Nanobody replacements against an archaeal TusA family sulfurtransferase

The starting design was a 126-residue nanobody (VHH), modelled against an archaeal sulfurtransferase of the TusA family. The structures and binding outcomes described here were all estimated by computation, and none was measured.

Target sequence: MSSNEVSTKVTHHLDVLGFYCPVPLHEMKKGLEQLKSGDVMQVIADDPETLHDIPMYLGRTDHILHDLINSSGEFTFIIEVSK

Starting nanobody: QVQLVESGGGPVEAGGSLRLSCAASGRTFDDYNMAWFRQAPGKEREFLSVLWPSVDTASIADSVKGRFTMSRDPAKITVYLQMNGLKPEDTAVYYCAAVRRGRGIRPGKAYSYDDWGQGTQVTVSS

Backbone model:
């Protein structure tokens, strides 16, 4: 009960650790274009600019940001494709 | 749900600065994504900023980046919007909003946020 698990299962992964703006955003856009509504992409990044760029881009789309997690400077974005 | 009360609005001359505050009832900032929106007369609500508690960092809309910053006071359940270089087009009612962390949201869309304050008026004169 303490973990009422969101039934969001990650179906695809994108690892952009070590890359800087604009590469993480560009790769995320490319990945999202190839996916179908309902697919869930996990993006892992460590460029601090992604904390601005990714949510702002997603806010211009119908995609859904389910979570943004920080693990020792590695940021995880859980994104559901919605087209 | 959380109750939100904005303050700090008022008249200001162009080029001036204001700091808005949003007090949240309750004890847990880390449970909510908190955001600022504004609504100018005759326009739809415009997203300004959202603070992500997991990274203690805000995303800022491009239209105000460089002039507006969002922050929080970790000792209080309060978020702030610092507004510098104010222009007449910044005249609007400014709203604080919140949604529980872990809910899927579209960050720049007002409908993603569940709790709203009553708003505080900012009026920028030439």
């Amino acid at each position: 009960m303490s973990s009422n698990e969101v039934s969001t299962k990650v179906t695809h992964h994108l690892d952009v650790l070590g890359f800087y703006c604009p590469v993480p955003l560009h790769e995320m856009k490319k990945g999202l274009e190839q996916l179908k509504s309902g697919d869930v992409m996990q993006v892992i990044a460590d460029d601090p600019e992604t904390l601005h760029d990714i949510p702002m881009y997603l806010g211009r789309t119908d995609h859904i940001l389910h979570d943004l997690i920080n693990s020792s400077g590695e940021f995880t974005f859980i994104i559901e494709v919605s087209k | 749900q959380v109750q939100l009360v904005e303050s700090g609005g008022g008249p200001v001359e162009a080029g001036g600065s204001l700091r808005l505050s949003c007090a949240a009832s309750g004890r847990t900032f880390d449970d909510y994504n908190m955001a600022w929106f504004r609504q100018a007369p005759g326009k739809e609500r415009e997203f300004l900023s959202v603070l992500w508690p997991s990274v203690d960092t805000a995303s800022i809309a491009d239209s105000v980046k460089g002039r507006f910053t969002m922050s929080r006071d970790p000792a209080k359940i309060t978020v702030y919007l610092q507004m510098n270089g104010l222009k007449p087009e910044d005249t609007a009612v400014y709203y604080c909003a919140a949604v529980r962390r872990g809910r899927g949201i579209r960050p720049g869309k007002a409908y993603s946020y569940d709790d709203w304050g009553q708003g505080t008026q900012v009026t920028v004169s030439s």

Numbering runs sequentially along each chain, not by an antibody scheme. The nanobody lay across a target helix and the neighbouring strand. In CDR2, W52 rested on target P55, L65 and L68, V55 on target L51, L68, N70 and F75, and T57 on target L51. Binder S54 and S59 hydrogen-bonded to the target backbone. In CDR3, R101 formed a salt bridge with target D67, I105 paired backbones with target L65, and R106 reached target D62, I64 and S82. Framework F47 touched target M56, while framework I60 and K65 met target H52.

1. S59→D replaced a CDR2 serine that hydrogen-bonded to the backbone of target L51 and leaned on target M56. By the model's reckoning, this mutant was a weaker binder than the starting design, which remained the incumbent. No reliable pose emerged. Aspartate cannot donate a hydrogen bond as serine does, which may have cost the backbone contact.

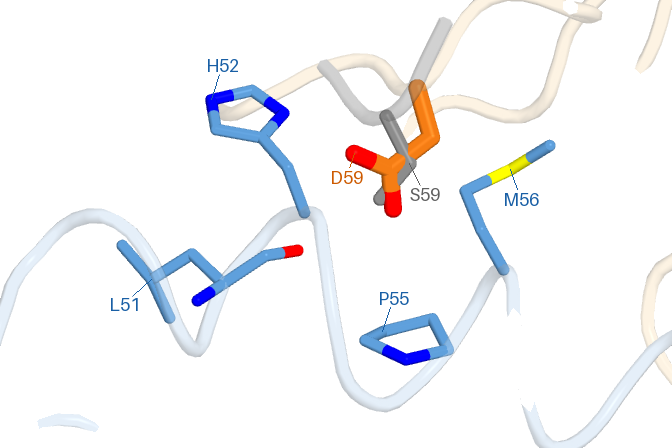
S59→D, with the old side chain in gray, the new one in orange, and target L51, H52, P55 and M56 in blue. These views use one predicted model apiece and draw its polar contacts as dashes; only those that persist from model to model count as bonds in the text.

2. R103→H + G104→A changed two CDR3 residues that grazed target L65 and H66, with the glycine also near target I64. Predicted binding deteriorated sharply. The mutant could not be placed with confidence. The loop may need glycine's flexibility, although the arginine replacement could also have been responsible.

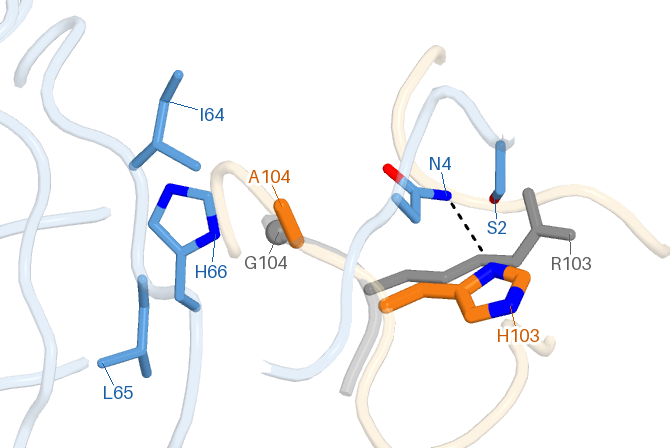
R103→H + G104→A near target I64, L65 and H66.

3. S59→D + G108→F changed the serine beside target L51 and M56 again, along with a CDR3 glycine that just brushed target G59. The mutant showed greatly improved predicted binding and became the incumbent, carrying both replacements forward. F108 lay against target M56 and G59, while D59 hydrogen-bonded to target H52 and still touched target M56. Binder S54 and R101 gained hydrogen bonds to target N70 and L68, respectively, and framework F47 and K65 lost their packing. Since the aspartate alone had hurt, the phenylalanine made the difference, probably by covering helix surface left open by the target's glycine.

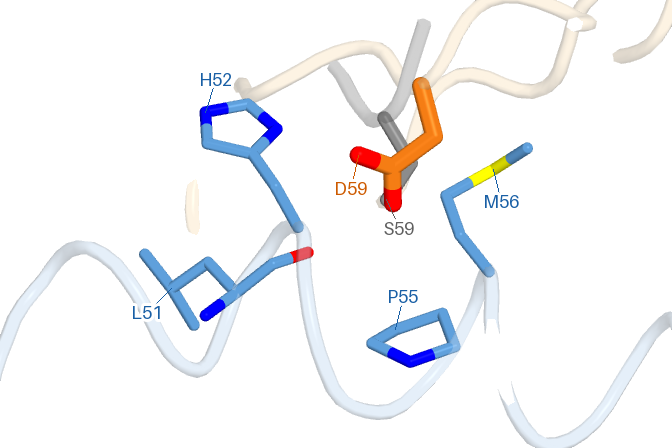
S59→D beside target L51, H52, P55 and M56.

4. G102→L + G104→F replaced CDR3 glycines in light contact with the target strand, the first at H66 and D67, the second at I64, L65 and H66. The pair likely made the nanobody a much looser binder than the incumbent. There was no dependable predicted pose. Bulky side chains may have kept the loop from lying close to the strand.

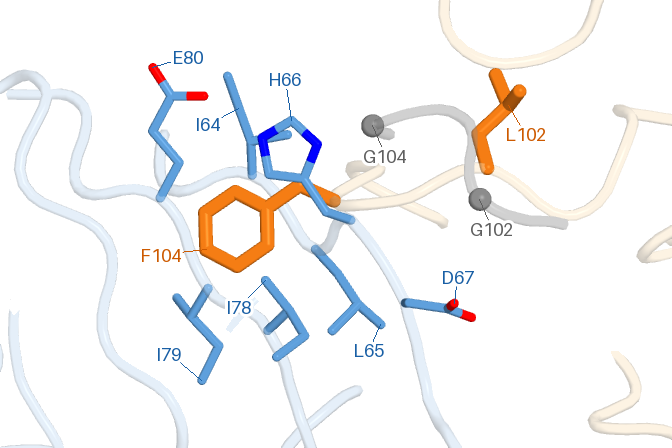
G102→L + G104→F laid onto the incumbent's pose, near target I64, L65, H66 and D67.

5. I105→A shortened the CDR3 residue whose backbone hydrogen-bonded to that of target L65. The mutant was a far weaker predicted hit than the incumbent. Its placement was uncertain. Alanine can make the same backbone bond, so the listed contact did not explain the loss. Perhaps isoleucine supported the loop's shape.

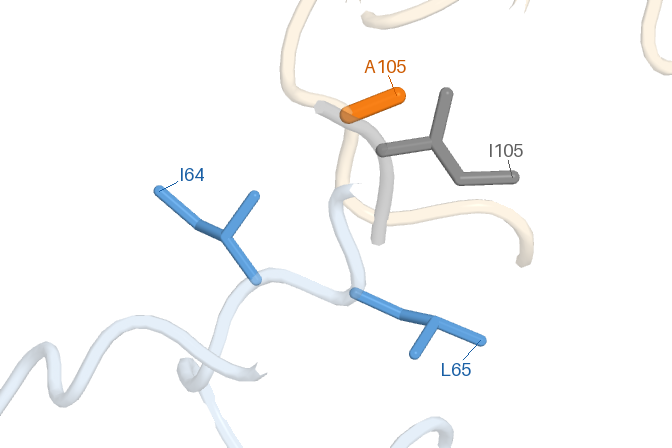
I105→A beside target I64 and L65.

6. I105→R put a long, charged side chain on the same backbone partner of target L65. By the model's reckoning, this was a much weaker binder than the incumbent. The model settled on no clear pose. Length evidently could not substitute for isoleucine, whose β-branched shape favors an extended backbone.

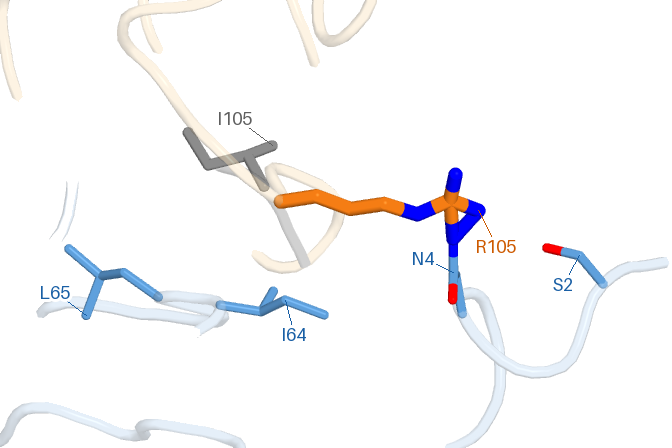
I105→R with target S2, N4, I64 and L65.

7. W52→I + V55→L altered the CDR2 residues covering the largely hydrophobic patch of target L51, P55, L65, L68, N70 and F75. Modelled binding deteriorated severely, and no trustworthy pose remained. Both replacements were still hydrophobic, which suggested that shape mattered at one or both positions.

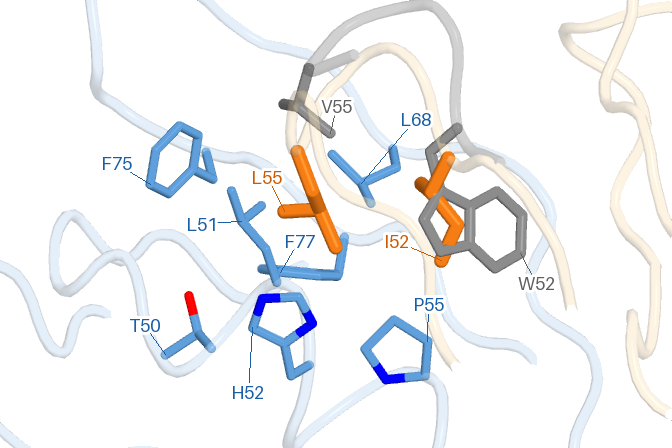
W52→I + V55→L laid onto the incumbent's pose, near target L51, P55, L68 and F75.

8. R101→P + F108→M replaced the arginine bonded to target D67 and L68 and the ring resting on target M56 and G59. The mutant showed greatly reduced predicted binding. Its contacts could not be read reliably. Proline cannot form the salt bridge and methionine lacks a flat aromatic face, so either could have contributed.

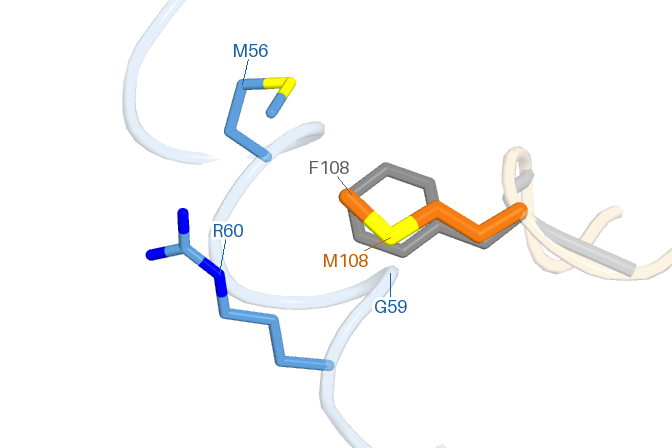
F108→M beside target M56, G59 and R60.

9. V55→A + D59→N changed the valine against target L51, L68, N70 and F75 and the aspartate against target H52 and M56. The prediction was for a far looser binder than the incumbent. A55 retained only target L68, and N59 bonded to the backbone of target L51 and touched target P55. Binder S54 lost both hydrogen bonds, and W52 lost target P55. The pair seemed to have unseated much of CDR2.

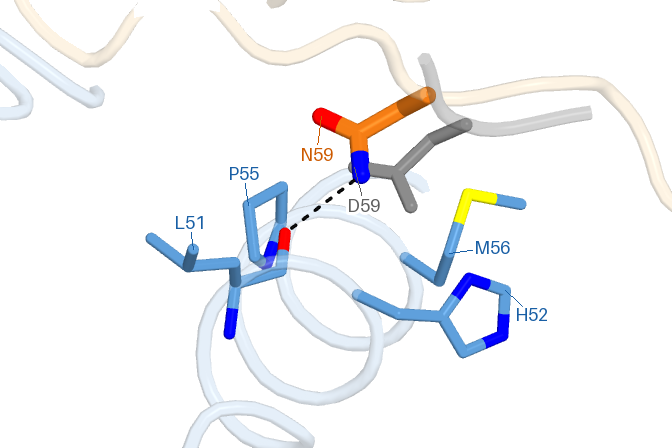
D59→N with target L51, H52, P55 and M56.

10. G104→T replaced only the glycine skimming target I64, L65 and H66. This mutant was a much weaker computed hit than the incumbent, with no convincing pose. Consistent with mutants 2 and 4, the position probably needed glycine's small size or backbone freedom.

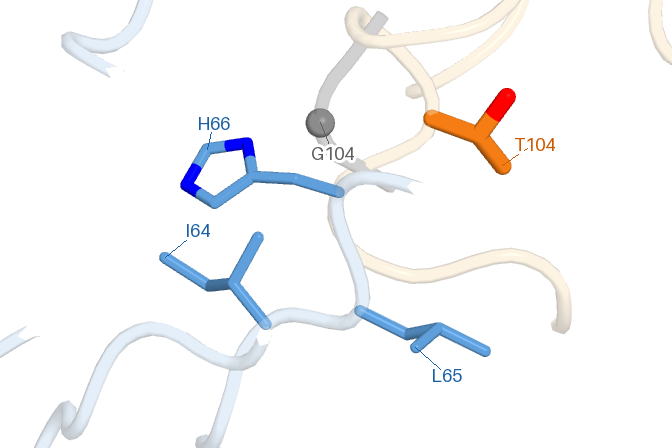
G104→T beside target I64, L65 and H66.

11. S54→P + F108→H changed the serine hydrogen-bonded to target L68 and N70 and the phenylalanine over target M56 and G59. By the model's reckoning, the mutant bound far more weakly than the incumbent. Its position on the target was unresolved. Proline has neither a hydroxyl nor a backbone NH, and histidine is more polar than phenylalanine, so both were plausible causes.

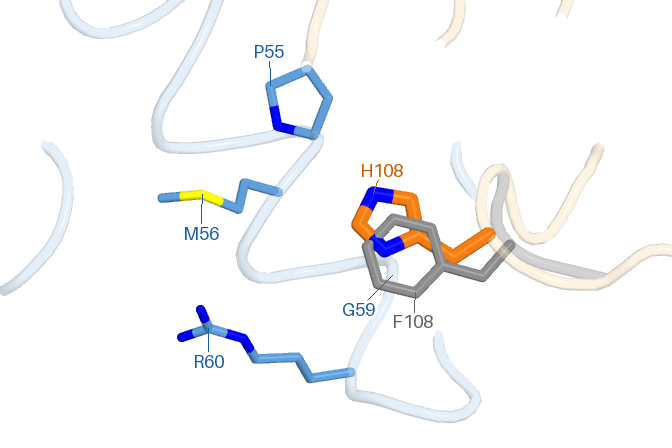
F108→H near target P55, M56, G59 and R60.

12. I105→W placed a large aromatic group on the residue paired with target L65. Computed binding deteriorated steeply, leaving no credible pose. With small, charged and aromatic replacements all faring poorly, isoleucine's particular shape seemed to matter.

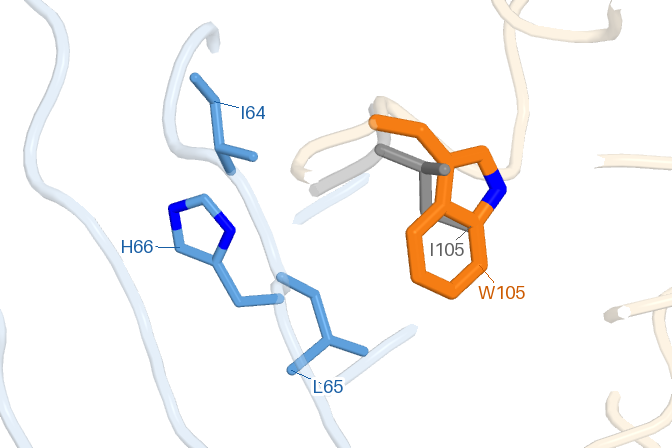
I105→W beside target I64, L65 and H66.

13. D59→S + R106→Y reverted the aspartate at target H52 and M56 and replaced the arginine that bonded to target D62 and S82 and touched target I64. The mutant showed much reduced binding in the model. S59 only brushed the helix, and Y106 lay against target D62, H63 and I64 without the arginine's hydrogen bonds. Binder P107 gained contact with target L65, but S54 and R101 each lost a hydrogen bond. The added packing apparently could not repay the polar losses.

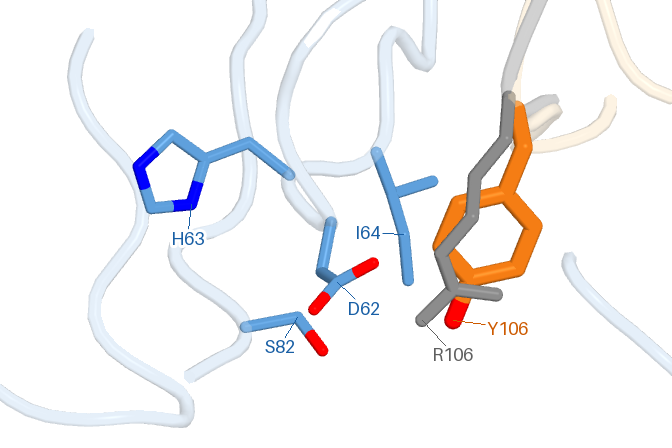
R106→Y with target D62, H63, I64 and S82.

14. S54→R + F108→L replaced the serine bonded to target L68 and N70 and the ring on target M56 and G59. Together they likely made a much looser binder than the incumbent. In the model, R54 lost both bonds and merely grazed the strand, while L108 still reached target M56 and G59. Binder V55 traded target F75 for I69, and R101 lost its bond to target L68. These losses may have outweighed new packing by binder F47 and P107.

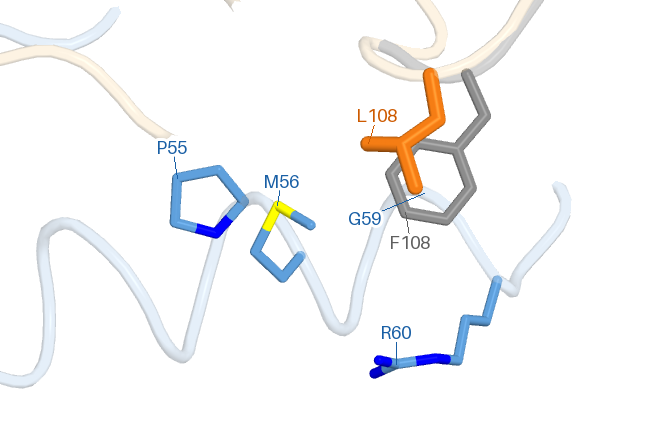
F108→L near target P55, M56, G59 and R60.

15. S54→T + D59→L changed the same serine and the aspartate hydrogen-bonded to target H52. The mutant was a weaker predicted hit than the incumbent. T54 kept the bond to target L68 but not N70, and L59 touched target H52, P55 and M56 without hydrogen bonding. Binder V55 lost target F75, and R101 lost its bond to target L68. Extra hydrophobic contact again seemed a poor trade for hydrogen bonds.

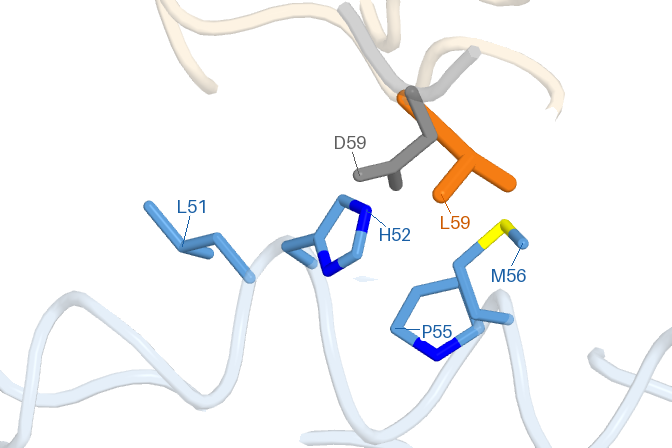
D59→L beside target L51, H52, P55 and M56.

16. D31→N + T57→V changed a CDR1 aspartate with no consistent target contact and a CDR2 threonine that by now only grazed target L51 and H52. Predicted binding improved, and this double mutant became the incumbent. V57 nestled against target L51, while N31 still made no steady contact. Binder R101 gained packing on target D67, although it and V55 both lost target L68. Swapping a hydroxyl for a methyl beside a leucine plausibly helped, but the two replacements were never separated.

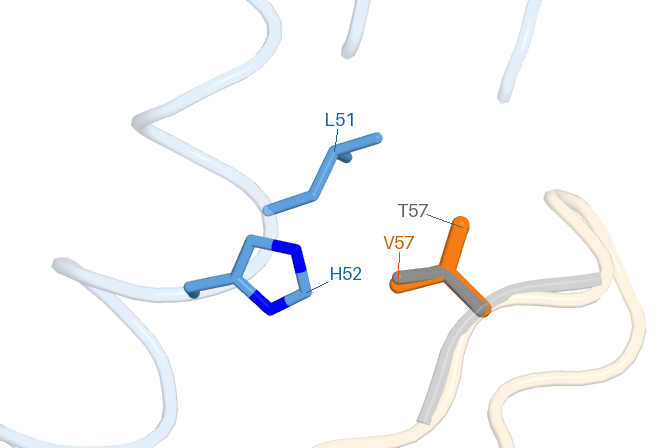
T57→V beside target L51 and H52.

17. R101→I + F108→W replaced the salt-bridge partner of target D67 and enlarged the ring on target M56 and G59. The mutant showed greatly reduced computed binding and had no well-defined pose. The missing charge, an oversized indole, or both could have been to blame.

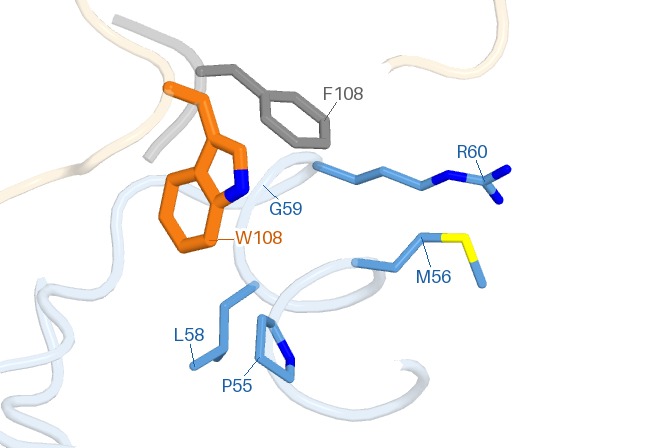
F108→W with target P55, M56, L58, G59 and R60.

18. R101→K + F108→L kept a positive charge at the position facing target D67 and a hydrophobic group over target M56 and G59. The model expected a far looser binder than the incumbent. K101 made no lasting target contact, although L108 kept both helix contacts and V55 regained target L68. Charge alone apparently did not secure the salt bridge, and leucine may also have covered the helix less well.

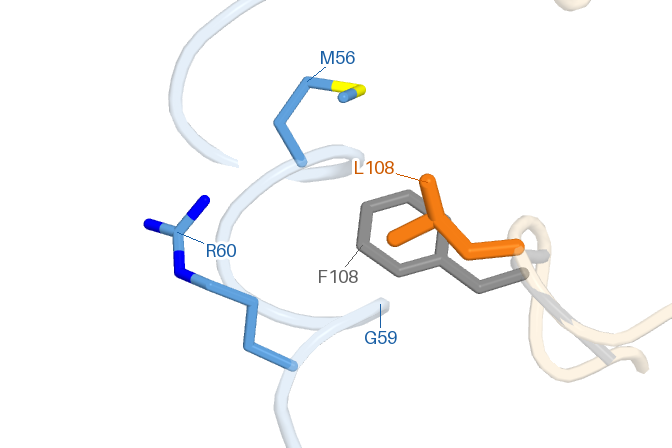
F108→L beside target M56, G59 and R60.

19. P107→I replaced a CDR3 proline in glancing contact with target P55 and G59. The mutant was a stronger predicted hit than the incumbent and took its place. I107 pressed against target P55 and L65, while R101 lost its packing on target D67 but kept the salt bridge. The larger hydrophobic side chain probably filled space between helix and strand.

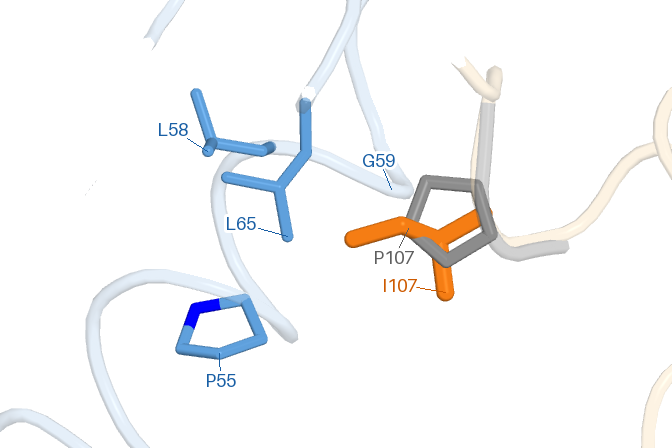
P107→I with target P55, L58, G59 and L65.

Mutant 19 was the best design overall, carrying D31→N + T57→V + S59→D + P107→I + G108→F. It was predicted to bind far better than the start, with a confidently modelled interface.

Final nanobody: QVQLVESGGGPVEAGGSLRLSCAASGRTFDNYNMAWFRQAPGKEREFLSVLWPSVDVADIADSVKGRFTMSRDPAKITVYLQMNGLKPEDTAVYYCAAVRRGRGIRIFKAYSYDDWGQGTQVTVSS

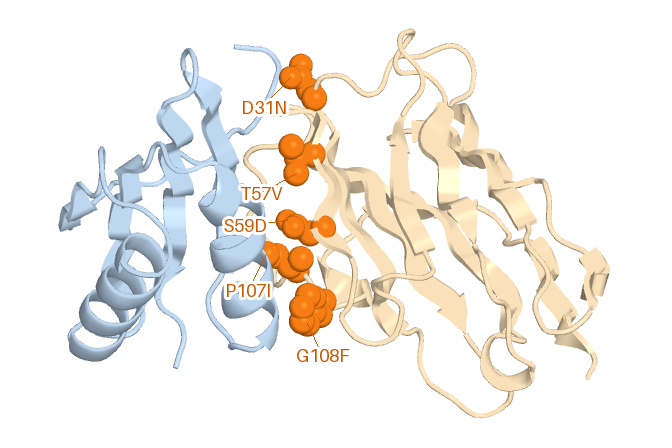
The final complex, with the target in pale blue, the binder in pale orange, and side chains that differ from the start as orange spheres.

Against this target, the predictions favored well-fitted hydrophobic side chains over the helix and its junction with the strand. The clearest gains came from binder F108, which ended up on target M56, G59 and R60, and I107, on target P55 and L65. Binder W52, V55 and V57 extended that cover toward target L51, L68 and F75.

Around this core, the favored design kept specific polar partners: binder S54 for target L68 and N70, R101 for target D67, and R106 for target D62 and S82. Binder D59 met target H52, but was favored only in the company of F108. CDR3 ran close along the strand, with the backbones of G102 and I105 bonded to target H66 and L65.

The predictions argued most directly against replacing binder G104 or I105, even though neither showed much side-chain contact. Paired replacements also suggested avoiding trades of hydrogen bonds for bulk, and distrusting apparently conservative swaps at binder positions 52, 55, 101 and 108.